Designing a minibinder against a DUF1499 domain-containing protein

This site poses a problem of mixed chemistry. It is built largely from loops, where oily leucine and phenylalanine side chains sit among serines, glycines and lysines. A binder has to cover the oily groups without stranding the polar ones, which need new partners once water is displaced.

The target, a DUF1499 domain-containing protein, has this sequence: MVFWWLAQRSSTARPTLGLKYGWLLPCPDSPNCVSSHANPNDKTHYLPPIAFTDEPEKVWERLQKLLKSFPDATIVESKNNYLRAEFRSKLFGFVDDVEFLLDRDDKVIHFRSASRVGHSDLGANRKRIEMIRATLSQSDDF

The starting binder, 65 residues with three helices, is: DPDEINLEDPDAPSQKIEDEAEGMTPEEGIDRYEALAEKAEEAGVPEDRAEDYYAFIEQAKEALQ

Backbone model:
């Protein structure tokens, strides 16, 4: 037990993430995960995707620049349509994995934002996505 | 209530703690979260919600060991 909870202290419990059949992985039962690929009726885990009207490549570049501007964020994987960043809590070192998937045809960015360990995030993952959505929508070309 | 708990958005004060984290030690952060949990209970948040606050505090205390 003691060694198990020490492994929860931040980056030692690294999940396998990414896409399966073109979809972000589902959220676990715990409330510390939000995803635009969750069932819309699942009010614990669902948030709508980030919709945009500008050119997809411009919006995607703005998202990458925004992520790089956060001192607590590190982009750990970057592809033409997929991004993963790690956000580390300043106070406690908790790591949240945030994934983005660009859908050029529907002009949305799908996401999954989830804490690696624990059960409760006091809404941190939801608030992060909402802040990113709001920031991107304030761009003149959004 | 000085914490201004909103029962429709009880997580708003926790976001304020994280926004102010730059000038705060982790131990001060624990104290702020403990005070928030007590105020949320006084404001009448559901018991399962209050348990989430205490679970988060325990997770944070273990991260500091």
């Amino acid at each position: 037990m003691v060694f198990w909870w020490l492994a929860q202290r931040s980056s030692t419990a690294r999940p396998t993430l990414g896409l399966k059949y073109g979809w972000l992985l589902p959220c676990p039962d715990s409330p510390n995960c939000v995803s635009s690929h969750a069932n819309p009726n699942d009010k614990t885990h669902y948030l709508p995707p980030i919709a945009f009207t500008d050119e997809p490549e411009k919006v995607w570049e703005r998202l990458q620049k925004l992520l790089k501007s956060f001192p607590d964020a590190t982009i750990v994987e970057s592809k033409n349509n997929y991004l993963r960043a790690e956000f580390r809590s300043k106070l406690f070192g908790f790591v949240d994995d945030v994934e983005f998937l660009l859908d050029r045809d529907d002009k949305v960015i799908h996401f999954r934002s989830a804490s690696r360990v624990g059960h409760s995030d006091l809404g941190a993952n939801r608030k992060r996505i909402e802040m990113i959505r709001a920031t991107l929508s304030q761009s003149d070309d959004f | 209530d000085p914490d201004e708990i909103n029962l429709e958005d009880p997580d708003a004060p926790s976001q304020k703690i994280e926004d102010e984290a730059e000038g705060m030690t982790p131990e001060e952060g624990i104290d702020r979260y403990e005070a928030l949990a007590e105020k949320a209970e006084e404001a009448g948040v559901p018991e399962d919600r209050a348990e989430d606050y205490y679970a988060f505090i325990e997770q944070a205390k273990e991260a500091l060991q």

All structures and binding effects described here come from computation, and none has been measured. Each candidate makes one mutation in the running best, initially the starting binder, and is compared with it.

1. What does Q59M, in the binder's third helix, do? Result: it is predicted to weaken binding greatly. Q59 rests against target G118 and hydrogen-bonds to the backbone of target H119 and S120, whereas the methionine candidate finds no reliable placement. Methionine has similar reach but no amide, so it probably leaves those backbone groups unsatisfied. Q59 stays.

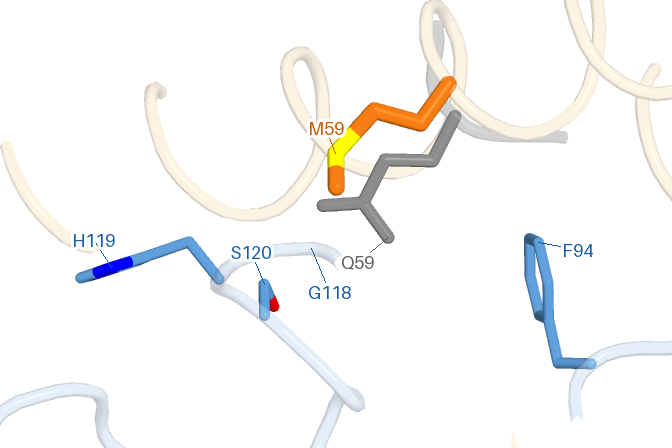
Q59M beside target F94, G118, H119 and S120, with the old side chain gray, the new one orange and target residues blue. Each close-up shows one of several predicted models, with close polar atoms joined by dashes; the discussion ignores those that don't recur across predictions.

2. How does A63M, a turn further along that helix, fare? Result: by the model, this candidate is far less likely to bind. A63 touches target F94, but with methionine the binding arrangement becomes uncertain. Although methionine generally suits aromatic neighbours, this version of the interface may lack room for it. The mutation is dropped.

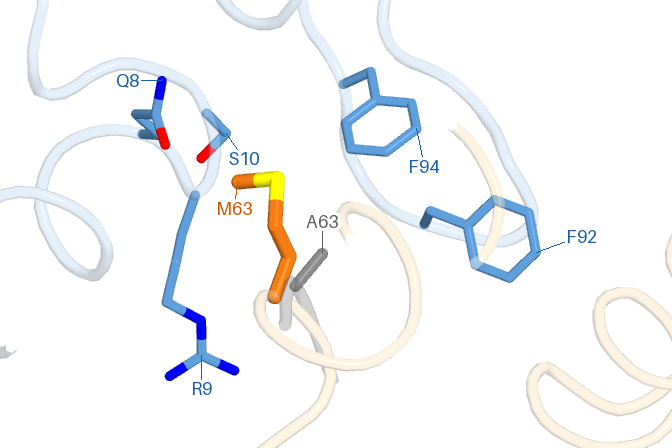
A63M near target Q8, F92 and F94.

3. What follows from D52Q, earlier in the third helix? Result: the candidate is a much poorer predicted binder. D52 lies against target S120, and with glutamine the model cannot place the binder dependably. The mutation removes a charge and lengthens the side chain; either could upset the fit beside a small polar residue. D52 is retained.

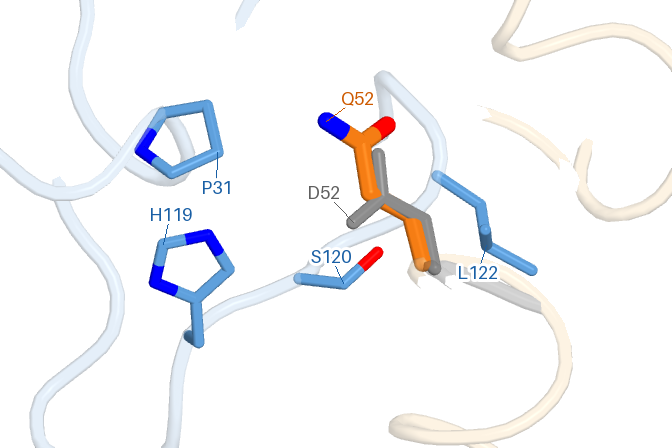
D52Q near target H119, S120 and L122.

4. What is the effect of D11L, in the first helix? Result: it is expected to hurt badly. D11 contacts target L122 and K127, and its backbone hydrogen-bonds to K127. No trustworthy complex emerges with leucine. An acid plausibly suits the nearby lysine, or steadies the start of its own helix, in ways an oily group cannot. The starting binder remains the running best.

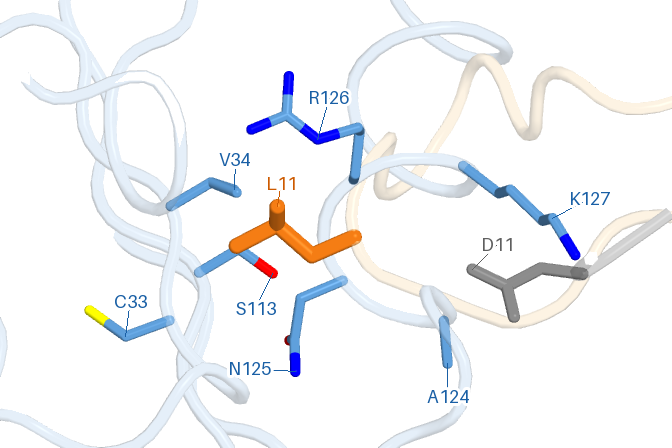
D11L near target A124, R126 and K127.

5. What about S14F, also in the first helix? Result: the mutation is predicted to improve binding. Both side chains touch target L122, but a phenyl ring offers leucine far more nonpolar surface. Polar contacts also appear nearby: binder Q15 hydrogen-bonds to the backbone of target L122, binder E18 hydrogen-bonds to target S89, and binder D19 forms a salt bridge with target K127. The ring may help seat the whole helix. This candidate becomes the running best.

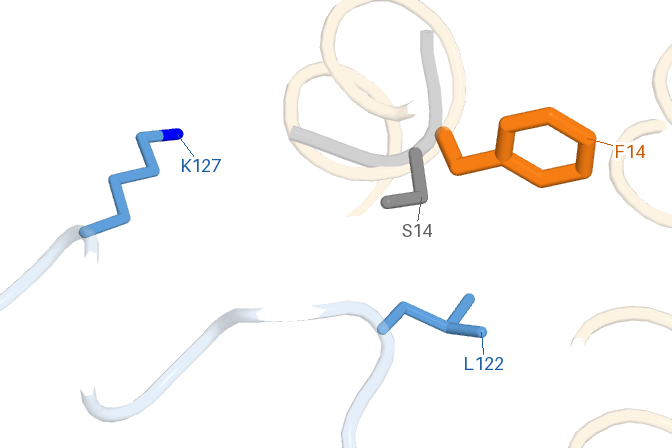
S14F with target L122 and K127.

6. How does the first helix respond to E18A? Result: binding is predicted to weaken. E18 lies along target S89 and L91, hydrogen-bonding to S89 and to the backbone of target K90. Alanine keeps no lasting contact, presumably lacking both the reach and the polar tip this stretch calls for. E18 stays.

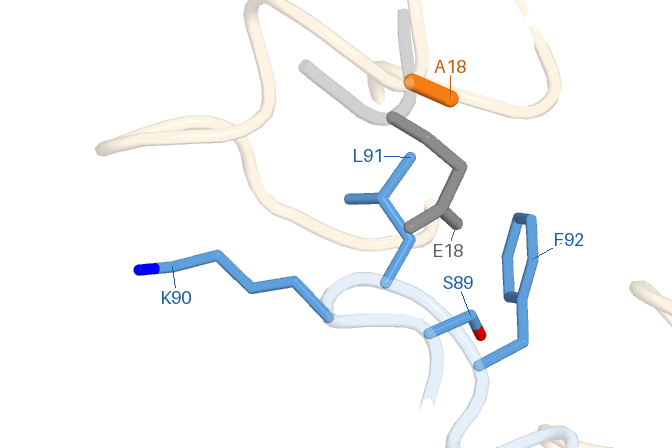
E18A facing target S89, K90 and L91.

7. What happens with F14A, at the newly changed position? Result: the model makes binding much less likely. F14 covers target L122, while the alanine candidate has no well-defined placement. This supports a role for the large ring, although size cannot explain everything, since the original serine did allow a defined interface. F14 is kept.

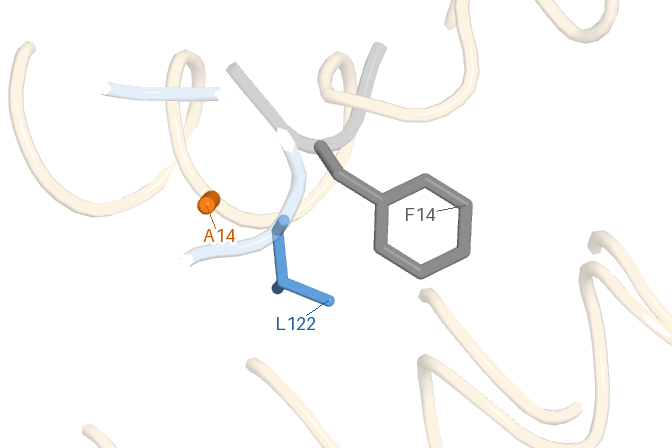
F14A beside target L122.

8. Where does A60G, in the middle of the third helix, lead? Result: to a better predicted binder. A60 sits against target F92, whereas glycine only grazes F92 and F94. Elsewhere, binder Y33 gains target L91 and binder L64 meets F92, while Y33 leaves target L122, binder P26 leaves F92, and binder E18 loses its hydrogen bond to target S89. Glycine usually costs helix stability, but removing the methyl group may let the binder settle differently around F92. The running best now carries S14F and A60G.

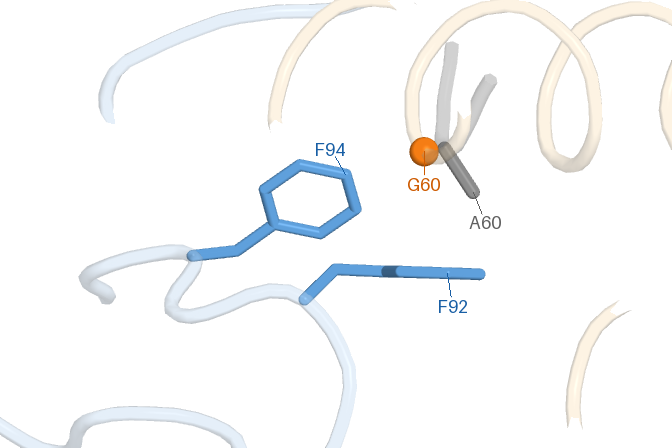
A60G beside target F92 and F94.

9. What does F56A do, one turn earlier? Result: it is predicted to impair binding severely. F56 touches target F92, F94 and L122, linking the site's two main loop segments. With alanine, no convincing complex is modelled, probably because a hollow opens in the oily centre of the interface. F56 stays.

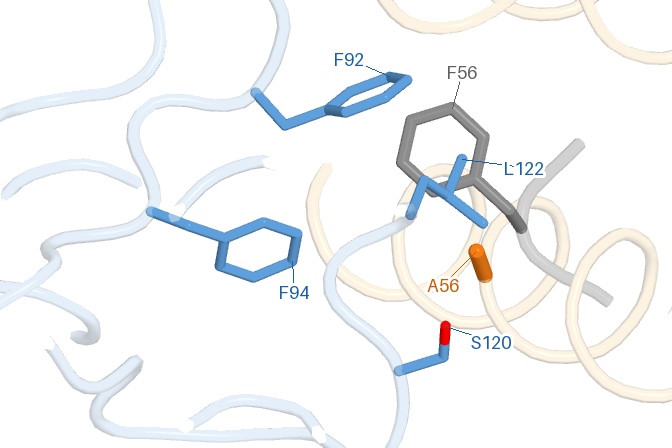
F56A among target F92, F94 and L122.

10. How does Q15S, in the first helix, compare? Result: this is a poorer predicted binder. Q15 hydrogen-bonds to the backbone of target L122 and G123 and leans on target K127. Serine makes a hydrogen bond to K127 instead. It appears too short to reach the loop backbone, and the new bond evidently does not compensate. Q15 is retained.

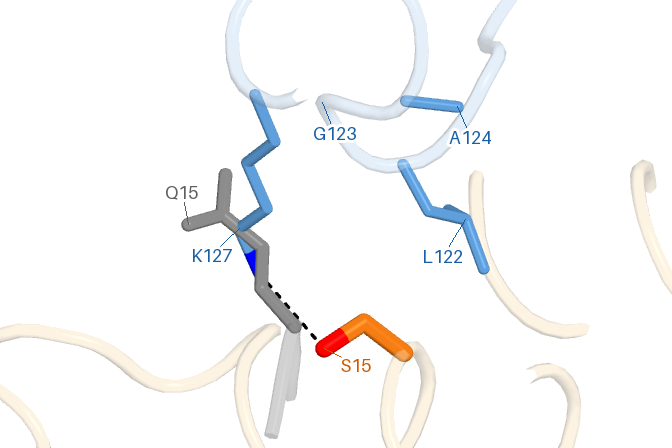
Q15S near target L122, G123 and K127.

11. What comes of D52A, in the third helix? Result: it is expected to hurt. Aspartate's contact with target S120 gives way to a faint brush against S120 and L122, although binder Q59 gains contact with target G118. Since both a longer and a shorter neutral residue lose here, aspartate's charge or compact polar shape seems to matter. The running best is unchanged.

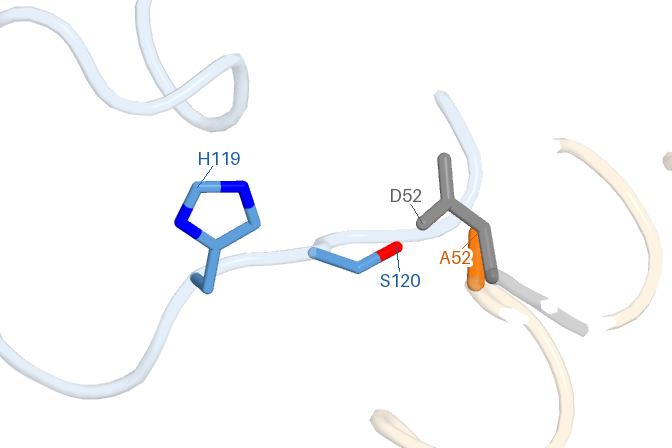
D52A near target H119 and S120.

12. What is the effect of E18Y, in the first helix? Result: the candidate is far less likely to bind, by the model. In the running best, E18 lies against target S89 and K90 and hydrogen-bonds to the K90 backbone. Tyrosine leaves the binder's position unresolved. Together with E18A, this suggests that bulk cannot substitute for a flexible, acidic side chain. E18 remains.

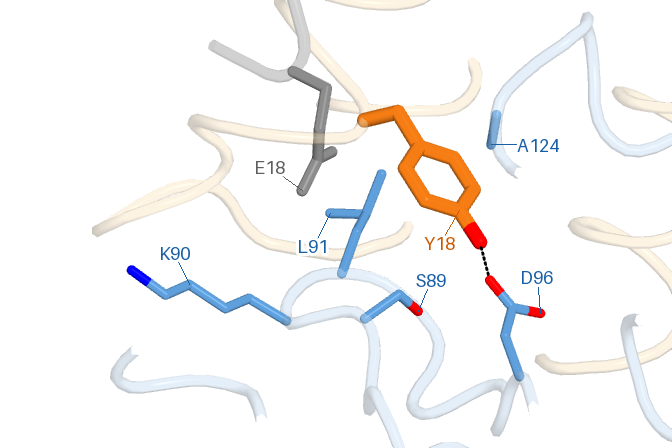
E18Y near target S89, K90 and L91.

13. How does A63M fare in a binder carrying S14F and A60G? Result: it is predicted to strengthen binding. A63 now scarcely reaches target F92 and F94, while methionine nestles against both rings. Binder Q59 gains contact with target G118, and binder Q15 loses its hydrogen bond to the target G123 backbone. The same mutation did poorly in candidate 2, so context matters. G60, a turn away, may make room, but its role is not separated from that of F14. A63M joins the running best.

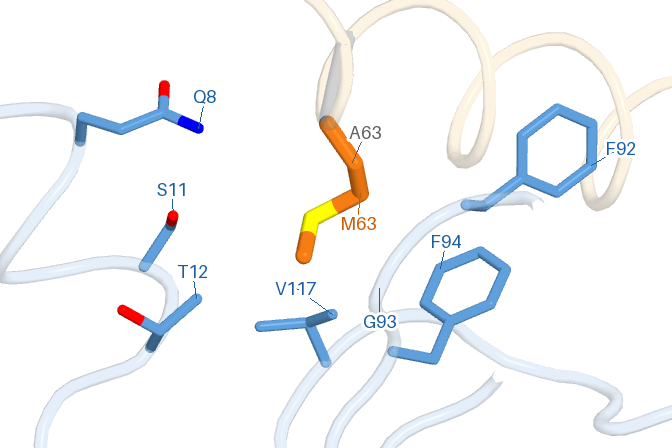
A63M near target F92, G93, F94 and V117.

14. What does E62P, next door in the third helix, do? Result: a large loss of binding is predicted. E62 only skims target Q8, proline holds no stable contact, and binder Q59 loses touch with target V117. So marginal a contact at position 62 hardly explains the loss. More likely, proline, which lacks a backbone NH, distorts the helix carrying Q59 and M63. E62 stays.

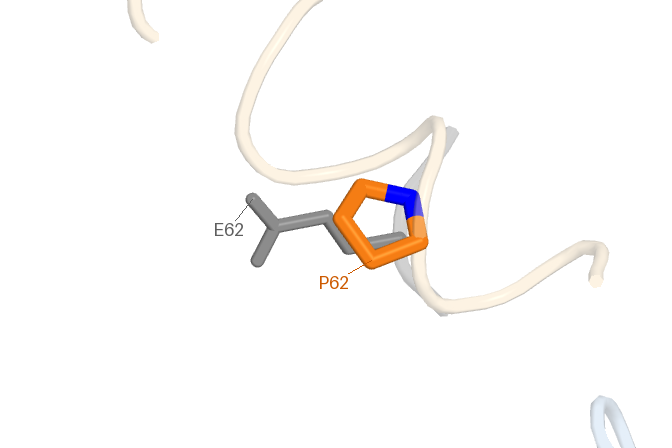
Close-up of E62P, with no target residue near enough to be drawn.

15. How does the second helix take G29L? Result: the mutation is expected to hurt greatly. G29 just brushes target L91, and the leucine candidate has no dependable docking position. An oily partner for L91 is chemically reasonable, but there may be no space for it, either at the interface or within the binder's fold. G29 is kept.

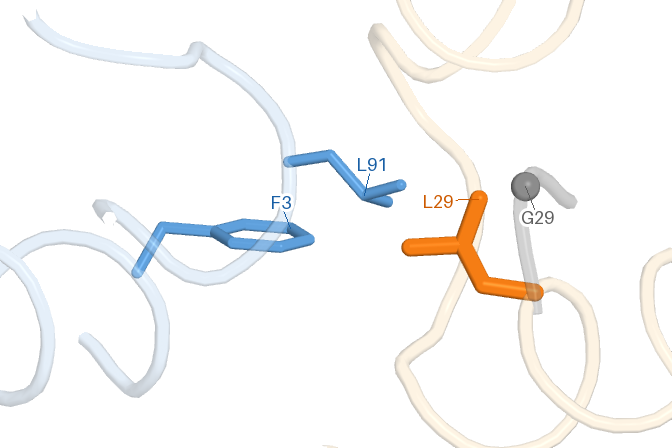
G29L near target F3 and L91.

16. What follows from M63R, in the third helix? Result: it is predicted to impair binding. M63 lies against target F92 and F94. Arginine keeps the F94 contact and hydrogen-bonds to the backbone of target F92 and G93, but brings its positive charge close to target R88. Repulsion and reduced nonpolar packing probably outweigh the new bonds. M63 remains.

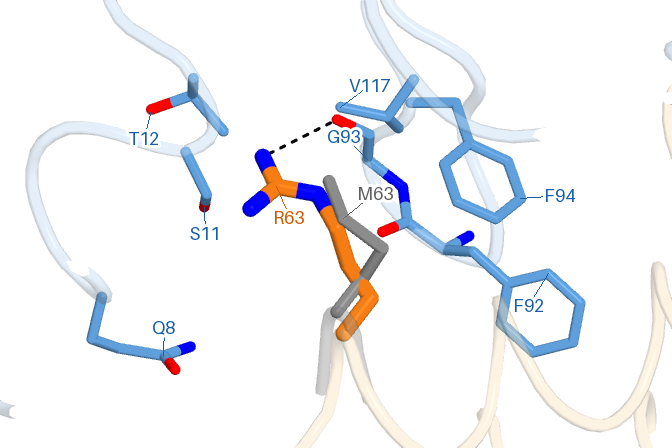
M63R near target F92, G93 and F94.

17. What happens with Q15W, in the first helix? Result: the candidate is a far poorer predicted binder. Q15 hydrogen-bonds to the target L122 backbone and rests on target K127; with tryptophan, the model settles on no credible complex. Taken with Q15S, this suggests the position needs glutamine's slim shape and polar reach. The mutation is not kept.

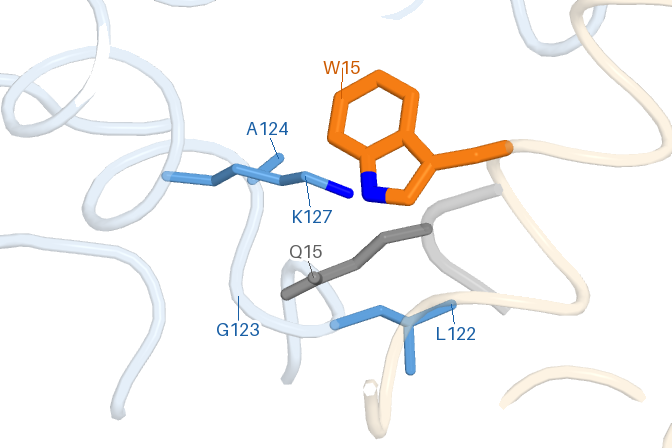
Q15W near target L122, G123 and K127.

The best design overall is candidate 13, carrying S14F, A60G and A63M. It is a much better predicted binder than the start, and its interface is modelled with confidence.

Its sequence is: DPDEINLEDPDAPFQKIEDEAEGMTPEEGIDRYEALAEKAEEAGVPEDRAEDYYAFIEQGKEMLQ

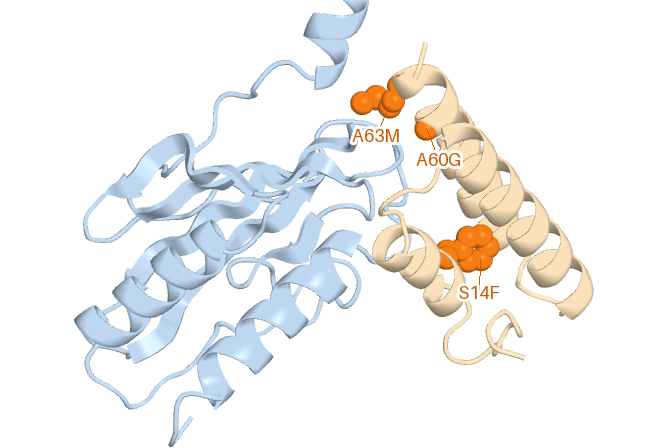
The final complex, with the target pale blue, the binder pale orange and the side chains that differ from the start as orange spheres.

The predictions favor a nonpolar centre over target F92, F94 and L122. On the binder, that means aromatic rings at F14 and F56, glycine at position 60 and, once F14 and G60 are present, methionine at position 63. Binder M24, I30, Y33, Y53 and L64 add to the cover over target L91, F92 and L122, though none is tested by mutation.

Around that centre, the model prefers polar side chains of the right length: binder Q15 for the target L122 backbone, E18 for the target K90 backbone, Q59 beside target V117 and G118, D52 beside target S120, and D11 near target L122. Binder D19, also untested, pairs with target K127. The predictions argue against trimming the two rings, replacing the polar rim with oily or aromatic groups, adding bulk at binder position 29, putting proline at position 62, or placing a positive charge near target R88.